Researcher: How does a small helical binder cover exposed aromatic and aliphatic side chains while accommodating the arginines beside them? That is the problem posed by this site on a DUF4157 domain-containing protein from Actinomycetes.

The target sequence is MTAAQRLRQAANLINGSTVLGVAVAVAARTRLSSGPRGLILAAGYRWRLPFARAFTLGNVVLCRGPAHDLLSLPALLGHEERHCTQYAWCLGVPFIPLYLAAAGWSVLRTGNPGTANIFERHAGLAAGGYPSGESLASRGWS

The starting minibinder is EPPTYDELFDRMFDMMDNGPDEEEFKKLEKEFLELAKKNPDMDAFIVLMTFFMMSQMYKAFKLFN

In silico complex, binder last:
Amino acid sequence: MTAAQRLRQAANLINGSTVLGVAVAVAARTRLSSGPRGLILAAGYRWRLPFARAFTLGNVVLCRGPAHDLLSLPALLGHEERHCTQYAWCLGVPFIPLYLAAAGWSVLRTGNPGTANIFERHAGLAAGGYPSGESLASRGWS
Amino acid sequence: EPPTYDELFDRMFDMMDNGPDEEEFKKLEKEFLELAKKNPDMDAFIVLMTFFMMSQMYKAFKLFN
Repeated sequence: MTAAQRLRQAANLINGSTVLGVAVAVAARTRLSSGPRGLILAAGYRWRLPFARAFTLGNVVLCRGPAHDLLSLPALLGHEERHCTQYAWCLGVPFIPLYLAAAGWSVLRTGNPGTANIFERHAGLAAGGYPSGESLASRGWS
Repeated sequence: EPPTYDELFDRMFDMMDNGPDEEEFKKLEKEFLELAKKNPDMDAFIVLMTFFMMSQMYKAFKLFN
């Protein structure tokens, strides 16, 4: 692990986002395992929300399938790792309402919670399975 | 040519990951404010709040030495 990755891990522990992620992972009866670069993988997430293949709370990446499926998808794992970084530098739990505001703005602009969401664009739209803003804009009349 | 909000956002996170310094922080702040004057929208608000949160983390790191 790099110094920045250790700092991110410590920040997300202190700011409460990793604690929240572990609490959700335990409540959802996921299988926790150690991931790369200080990430924690929570496999077998079965709750209906969020509507996502994987999502991140602090250093915890929760996914619906087994951990090896996520590890075999480095683009998706990297997308979720960018959210881990967002939690670290956005003071942890306060990041959540700001993300939701960005998602809501994206829905208003595009009909999709990720396409114009600057946090999702930073994490990588294609890697997260979101359509590009250019694609939606060019199709807005047809 | 002026940066986009996406470009500023990427630079903000890269700065924090690579070890922030006061010069780069001030440069990003200036560029953000110029862009926000031209494009005051929800993206400007979200980037402003993100920058504010990062500045708090930076101040905490400075105190810790």

Modeller: Nothing here is measured in a lab; both the structures and the effects of substitutions are computed predictions. The starting binder uses two helices. Helix 1 lays Phe9, Phe13 and Met16 against the target, while its Asp6 and Asp10 form salt bridges with target Arg121 and Arg82. Helix 3 offers a largely methionine face running from target Trp105 past Leu98 to Trp89. Each mutant is compared with the working design, the best binder up to that point.

Researcher: What happens with p.Asp6Asn, p.Phe13Ile and p.Ile46Val?

Modeller: They bring a large predicted loss, and no reliable pose emerges. Asparagine lacks the charge that pairs with target Arg121. The other substitutions shrink side chains lying against target Trp89 and His122, and Leu98 and Phe119, respectively. Any of the three could be responsible.

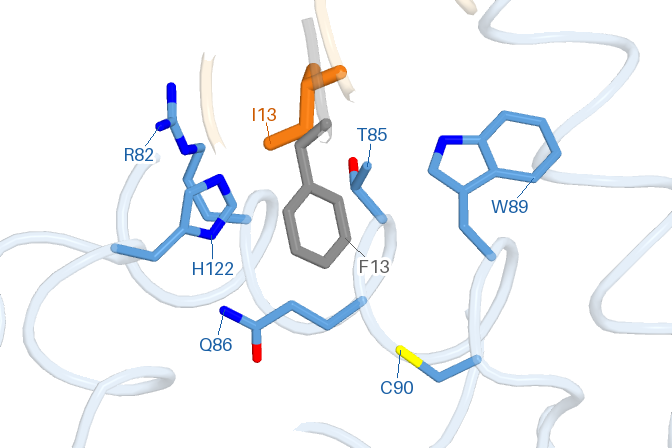
Binder p.Phe13Ile, overlaid on the earlier pose near target Gln86, Trp89 and His122, with the old side chain gray, the new one orange and target residues blue. Throughout, dashed lines are the polar contacts of just the one model drawn; the discussion ignores those that don't recur across predictions.

Researcher: And p.Glu1Ser with p.Phe9Ala?

Modeller: The pair is predicted to improve binding and enters the working design. Position 1 makes no lasting contact either way. Ala9 gives up target Ile118, Phe119 and His122, but binder Phe13 takes over the first two, leaving target Thr85 and Trp89. The hydrogen bond to Trp89 passes from binder Asp17 to the Met16 backbone. A neighboring ring apparently can cover the vacated patch.

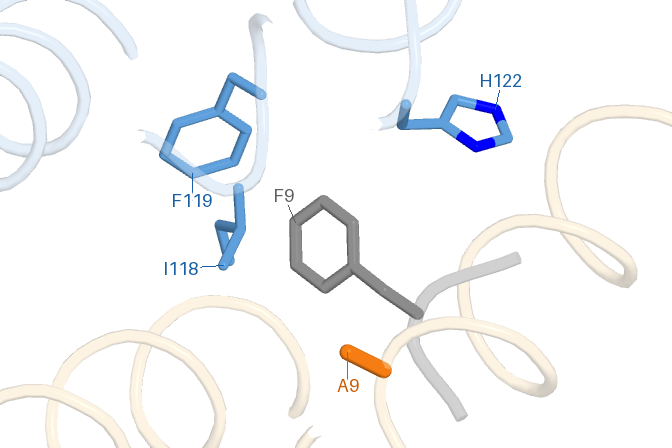
Binder p.Phe9Ala beside target Ile118, Phe119 and His122.

Researcher: What about p.Asp17Glu with p.Met42Ile?

Modeller: Predicted affinity decreases sharply. Glu17 keeps the hydrogen bond that Asp17 now makes to target His122, and Ile42 still meets target Trp105. Nearby, binder Ile46 trades Trp105 for Leu98 and Phe119, and binder Val47 leaves target Ile118. Helix 3 may sit less well, though these shifts hardly explain so large a loss.

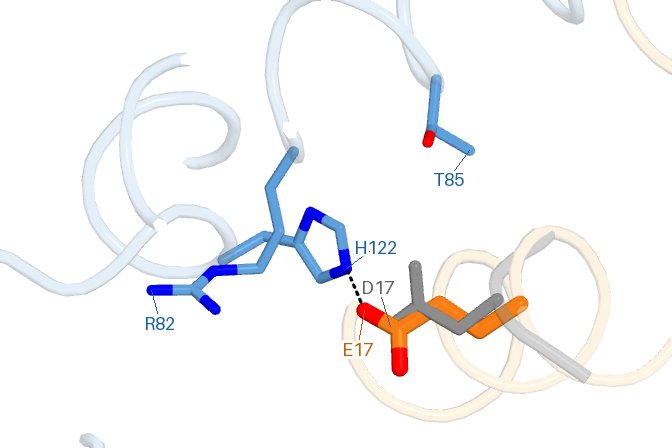
Binder p.Asp17Glu near target Arg82, Thr85 and His122.

Researcher: How do p.Asp17Tyr, p.Ile46Trp and p.Met54Val fare?

Modeller: They are predicted to destabilize the complex severely. Yet Tyr17 reaches target Arg82 and Thr85 and hydrogen-bonds to Gln86, while Val54 keeps target Trp89. Trp46 gains target Leu98 and Ala101 but loses Ile118. The indole may be too bulky there; either way, added contacts need not mean a better fit.

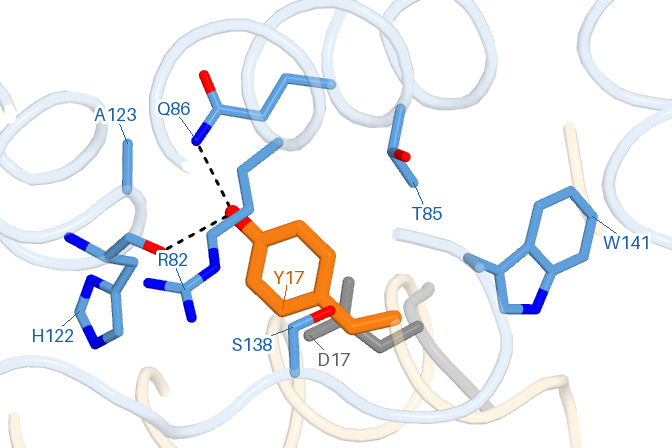
Binder p.Asp17Tyr among target Arg82, Thr85, Gln86, His122 and Trp141.

Researcher: Take p.Met42Pro and p.Thr50Ile, both in helix 3.

Modeller: The predicted loss is large. Pro42 still touches target Trp105. Ile50 adds target Ile118 to threonine's contact with Phe119, while binder Ile46 and Val47 both lose Ile118. The larger side chain may displace its neighbors, or proline may distort the start of the helix.

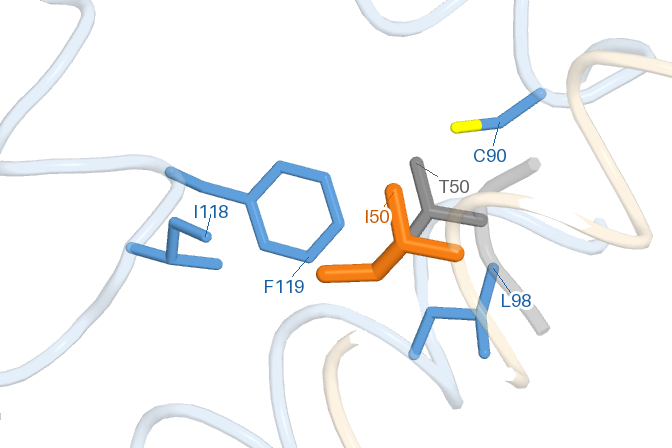
Binder p.Thr50Ile near target Leu98, Ile118 and Phe119.

Researcher: What do p.Met54Gln and p.Phe61Tyr do?

Modeller: They are predicted to impair binding. Gln54 stays against target Trp89 and makes a backbone hydrogen bond with it, and Tyr61 rests on target Leu7, which phenylalanine only grazes. Binder Val47 loses target Ile118. Both substitutions put polar groups against nonpolar surface, which may carry a desolvation cost.

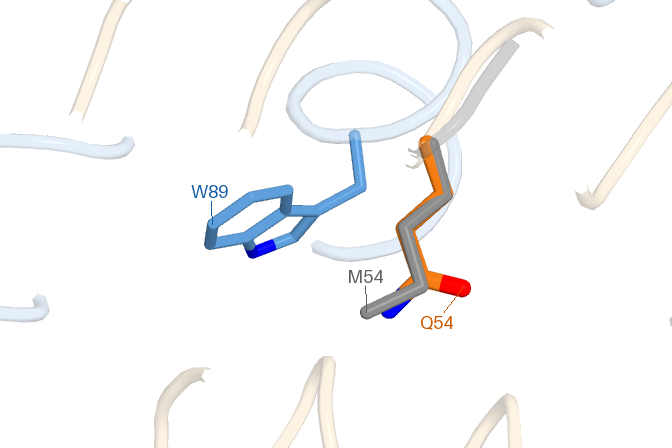
Binder p.Met54Gln against target Trp89.

Researcher: Suppose p.Thr50Ile is paired with p.Met53Tyr.

Modeller: Predicted affinity falls steeply, with no dependable pose. In the working design, Thr50 touches target Phe119, and Met53 fits among target Cys90, Leu91, Pro94 and Leu98. A rigid ring may not follow that contour, although Ile50 also features in an earlier large loss.

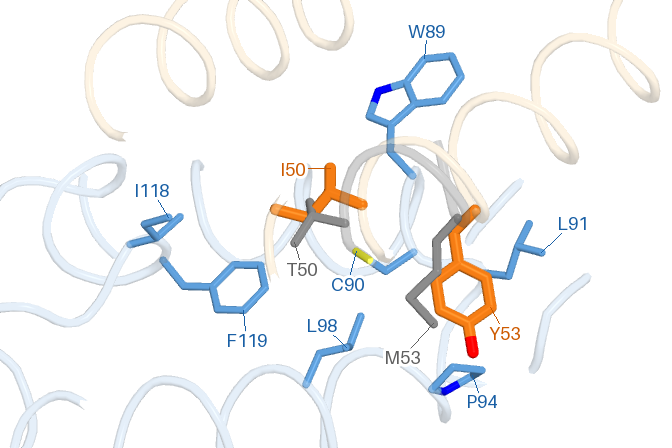
Binder p.Met53Tyr and p.Thr50Ile near target Cys90, Leu91, Pro94, Leu98 and Phe119.

Researcher: And p.Gln56Ile with p.Phe61Leu?

Modeller: This mutant gives a predicted gain and becomes the working design. Gln56 has no stable partner, whereas Ile56 settles on target Leu91. Leu61 contacts target Leu7 and Trp89, where phenylalanine only brushes Leu7. Both plausibly extend the nonpolar packing along helix 3, though their shares cannot be separated.

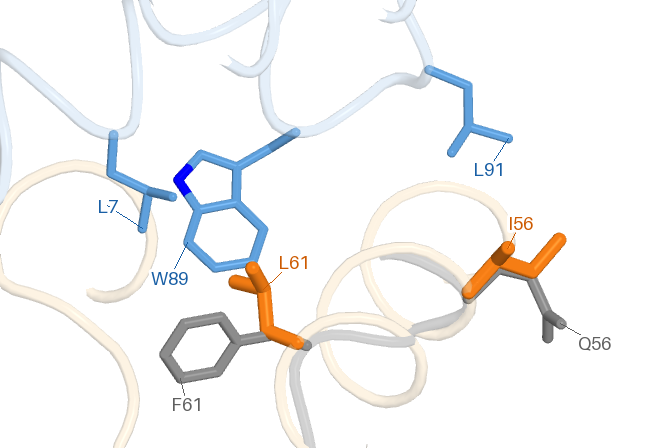
Binder p.Phe61Leu and p.Gln56Ile beside target Leu7, Trp89 and Leu91.

Researcher: In helix 1, what about p.Tyr5Asp and p.Met16Leu?

Modeller: Predicted affinity decreases. Asp5 loses tyrosine's marginal contact with target Arg109. Leu16 still lies on target Trp89 but lacks the backbone hydrogen bond, and binder Phe13 leaves target Gln86. Replacing flexible methionine with a branched side chain may shift how the helix sits.

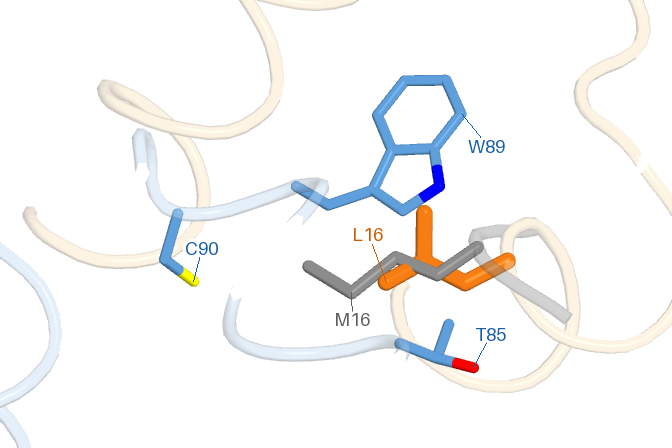
Binder p.Met16Leu near target Thr85, Trp89 and Cys90.

Researcher: How does p.Pro20Phe with p.Leu61Arg compare?

Modeller: It is predicted to impair binding greatly. Phe20, in a loop, touches target Trp89 as proline does. Arg61 keeps Trp89 but loses target Leu7, and binder Met54 loses its backbone hydrogen bond with Trp89. Despite new contacts elsewhere, a charge beside Leu7 or a loop freed of its proline could be costly.

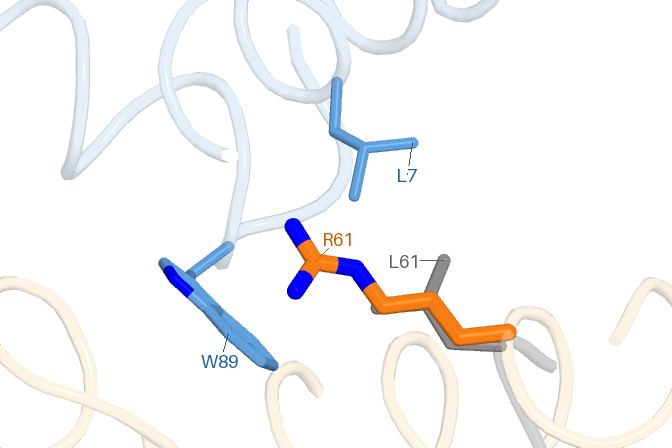
Binder p.Leu61Arg beside target Leu7 and Trp89.

Researcher: Consider p.Asp17Glu, p.Asn39His and p.Met54Asn.

Modeller: Together they are predicted to destabilize the complex badly, leaving its arrangement uncertain. In the working design, Asp17 hydrogen-bonds to target His122, Asn39 sits in a loop without steady target contact, and Met54 covers target Trp89. Short, polar asparagine is probably a poor cover for an indole, but Glu17 is also suspect.

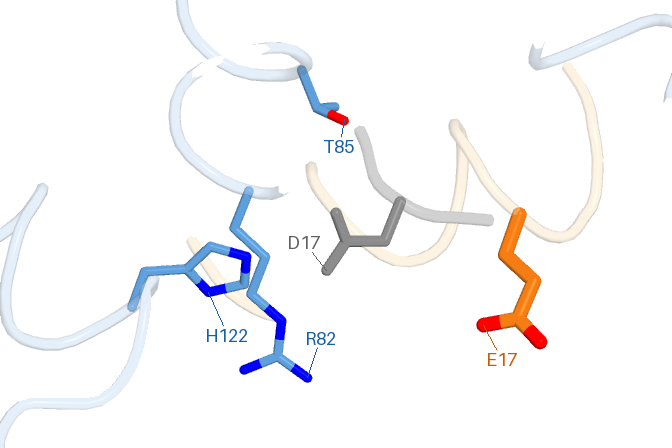
Binder p.Asp17Glu, overlaid on the earlier pose near target Arg82, Thr85 and His122.

Researcher: What follows from p.Met42Pro, p.Leu48Phe and p.Ala60Tyr?

Modeller: A large predicted loss, which the contacts do not explain. Pro42 keeps target Trp105, and positions 48 and 60 have no lasting target contact before or after. Proline or the added rings might disturb the binder's own fold.

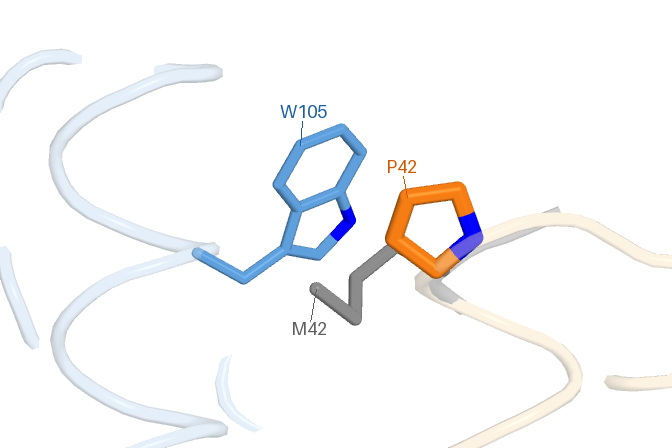
Binder p.Met42Pro against target Trp105.

Researcher: And p.Met16Ser with p.Ile56Tyr?

Modeller: Predicted affinity drops heavily, and the binder finds no convincing placement. Serine is probably too small to replace Met16 on target Trp89, while tyrosine puts a larger, partly polar ring where Ile56 meets target Leu91.

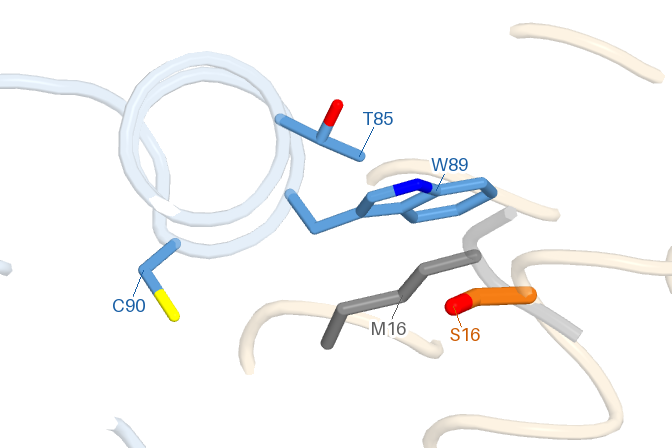
Binder p.Met16Ser near target Thr85, Trp89 and Cys90.

Researcher: What about p.Met16Arg with p.Met57Trp?

Modeller: These are predicted to impair binding severely, again without a trustworthy pose. Both methionines lie against target Trp89 in the working design. Adding a charge at one and a bulky ring at the other may spoil the enclosure around that residue.

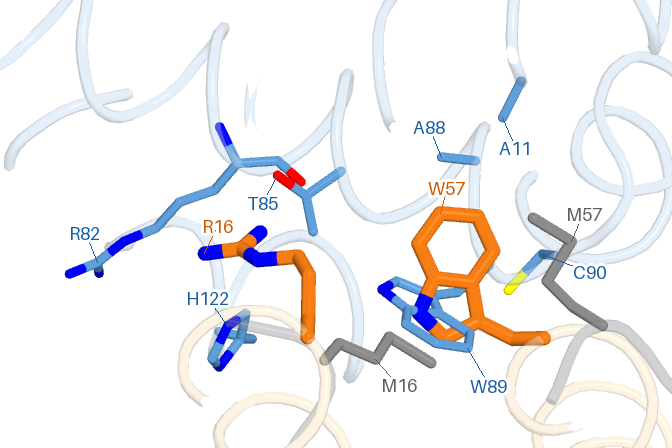
Binder p.Met57Trp and p.Met16Arg, overlaid on the earlier pose near target Thr85, Ala88 and Trp89.

Researcher: How do p.Phe13Thr and p.Met53Trp turn out?

Modeller: The predicted loss is large. Thr13 keeps target His122, with a backbone hydrogen bond, but gives up Gln86, Ile118 and Phe119. Trp53 retains target Cys90, Leu91 and Pro94, yet both it and binder Met49 lose Leu98. A new salt bridge from binder Asp10 to target Arg121 apparently cannot offset the lost packing.

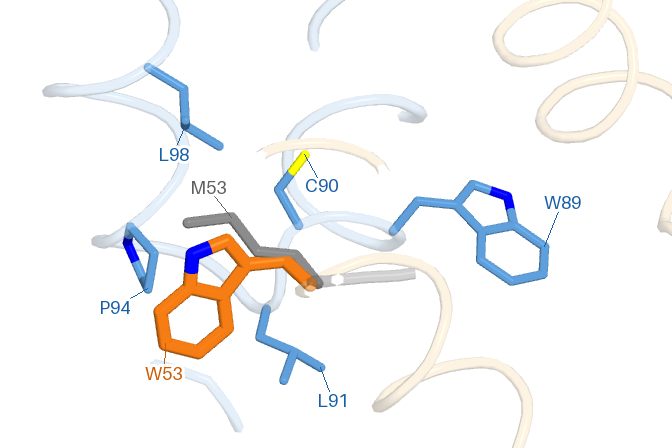
Binder p.Met53Trp among target Cys90, Leu91, Pro94 and Leu98.

Researcher: Take p.Met16His, p.Met42Arg and p.Leu61Phe.

Modeller: They are predicted to destabilize the complex strongly, and no pose is credible. Polar or charged groups replace the methionines on target Trp89 and Trp105, which may be the larger problem. Phe61 restores the starting residue where leucine contacts target Leu7 and Trp89.

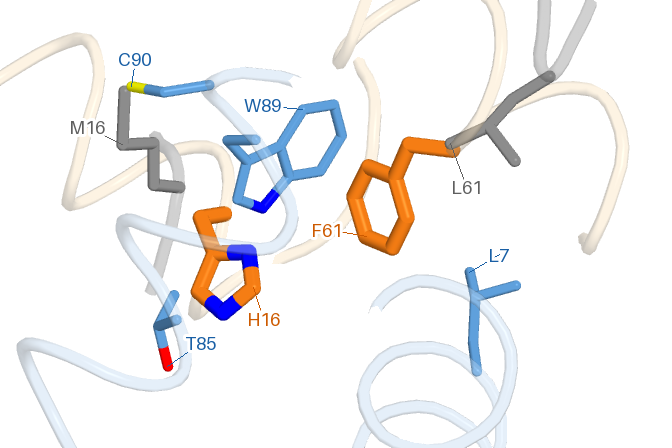
Binder p.Met16His and p.Leu61Phe, overlaid on the earlier pose near target Leu7 and Trp89.

Researcher: What about p.Ala9Phe, p.Asp21Thr and p.Asp41Asn?

Modeller: Predicted affinity increases, and all three join the working design. The pose shifts as Phe9 reclaims target Ile118, Phe119 and His122. Binder Phe13 returns to target Thr85 and Trp89, and binder Asp10 pairs with target Arg82, although Met16 loses its backbone hydrogen bond. The two loop substitutions remove negative charges without steadily touching the target. Two rings may cover this face better than one, but p.Phe9Ala also appears in a predicted gain, so phenylalanine alone cannot take the credit.

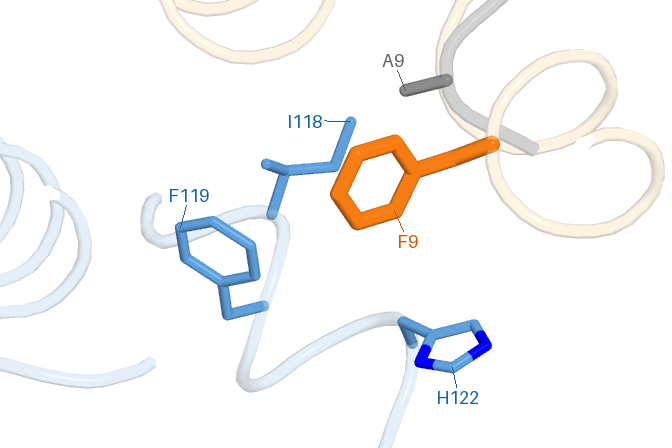
Binder p.Ala9Phe beside target Ile118, Phe119 and His122.

Researcher: And p.Asp6Glu with p.Met53Ile?

Modeller: This pair is predicted to impair binding greatly. Glu6 preserves the salt bridge to target Arg121, but Ile53 keeps only target Cys90 and Leu91, losing Pro94 and Leu98. Binder Asp10 loses target Arg82, and binder Asp43 switches from target Arg121 to Arg109. Isoleucine probably lacks methionine's reach, though the longer acid may also unsettle the salt bridges.

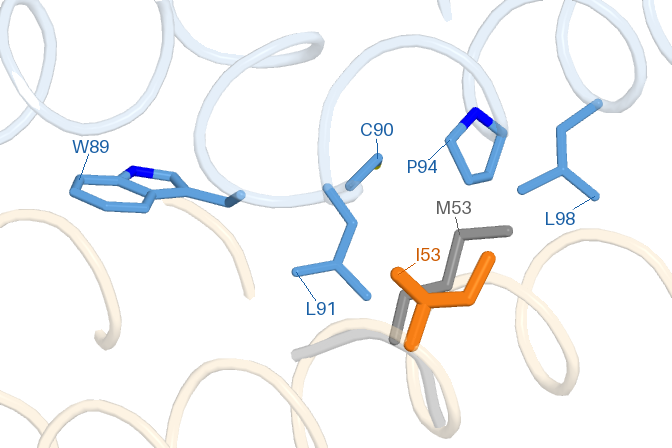
Binder p.Met53Ile among target Cys90, Leu91, Pro94 and Leu98.

Researcher: Which design is best overall?

Modeller: The one carrying p.Glu1Ser, p.Asp21Thr, p.Asp41Asn, p.Gln56Ile and p.Phe61Leu, with Phe9 restored. Its interface is confidently modelled, and its predicted binding is far better than at the start.

Its sequence is SPPTYDELFDRMFDMMDNGPTEEEFKKLEKEFLELAKKNPNMDAFIVLMTFFMMSIMYKALKLFN

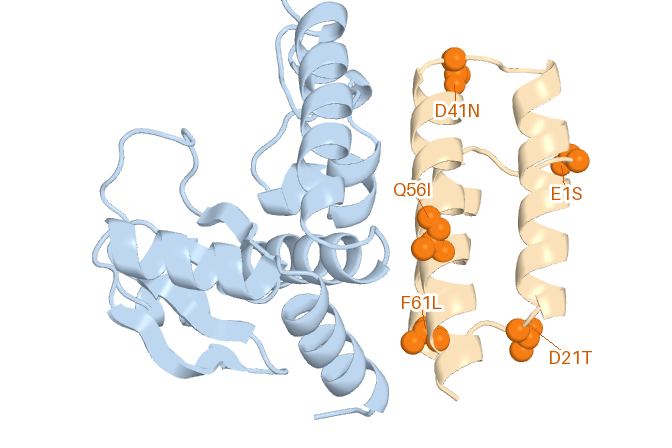
The final complex, with the target pale blue, the binder pale orange and side chains that differ from the start as orange spheres.

Researcher: So what does this target want from a binder?

Modeller: The predictions favor a close-fitting nonpolar face edged with acids. On helix 1, that means Phe13 against target Thr85, Gln86, Trp89 and His122, with Phe9 covering Ile118 and Phe119, though alanine is tolerated at 9. Binder methionines 16, 54 and 57 surround target Trp89, Met42 meets target Trp105, and Met53 spans target Cys90, Leu91, Pro94 and Leu98. Aliphatic side chains suit binder position 46, on target Leu98 and Ala102, and 56, on target Leu91. Leucine is favored at 61, although its contacts do not persist in the final pose. Binder Asp6 and Asp43 pair with target Arg121, Asp10 with Arg82, and Asp17 hydrogen-bonds to Trp89.

The predictions disfavor shrinking binder Phe13, putting rings or branching at 53, adding polar groups against the target's tryptophans, and replacing Met16, Asp17, Met42 or Thr50 with the residues tried. Since every mutant combines substitutions, each preference remains an inference.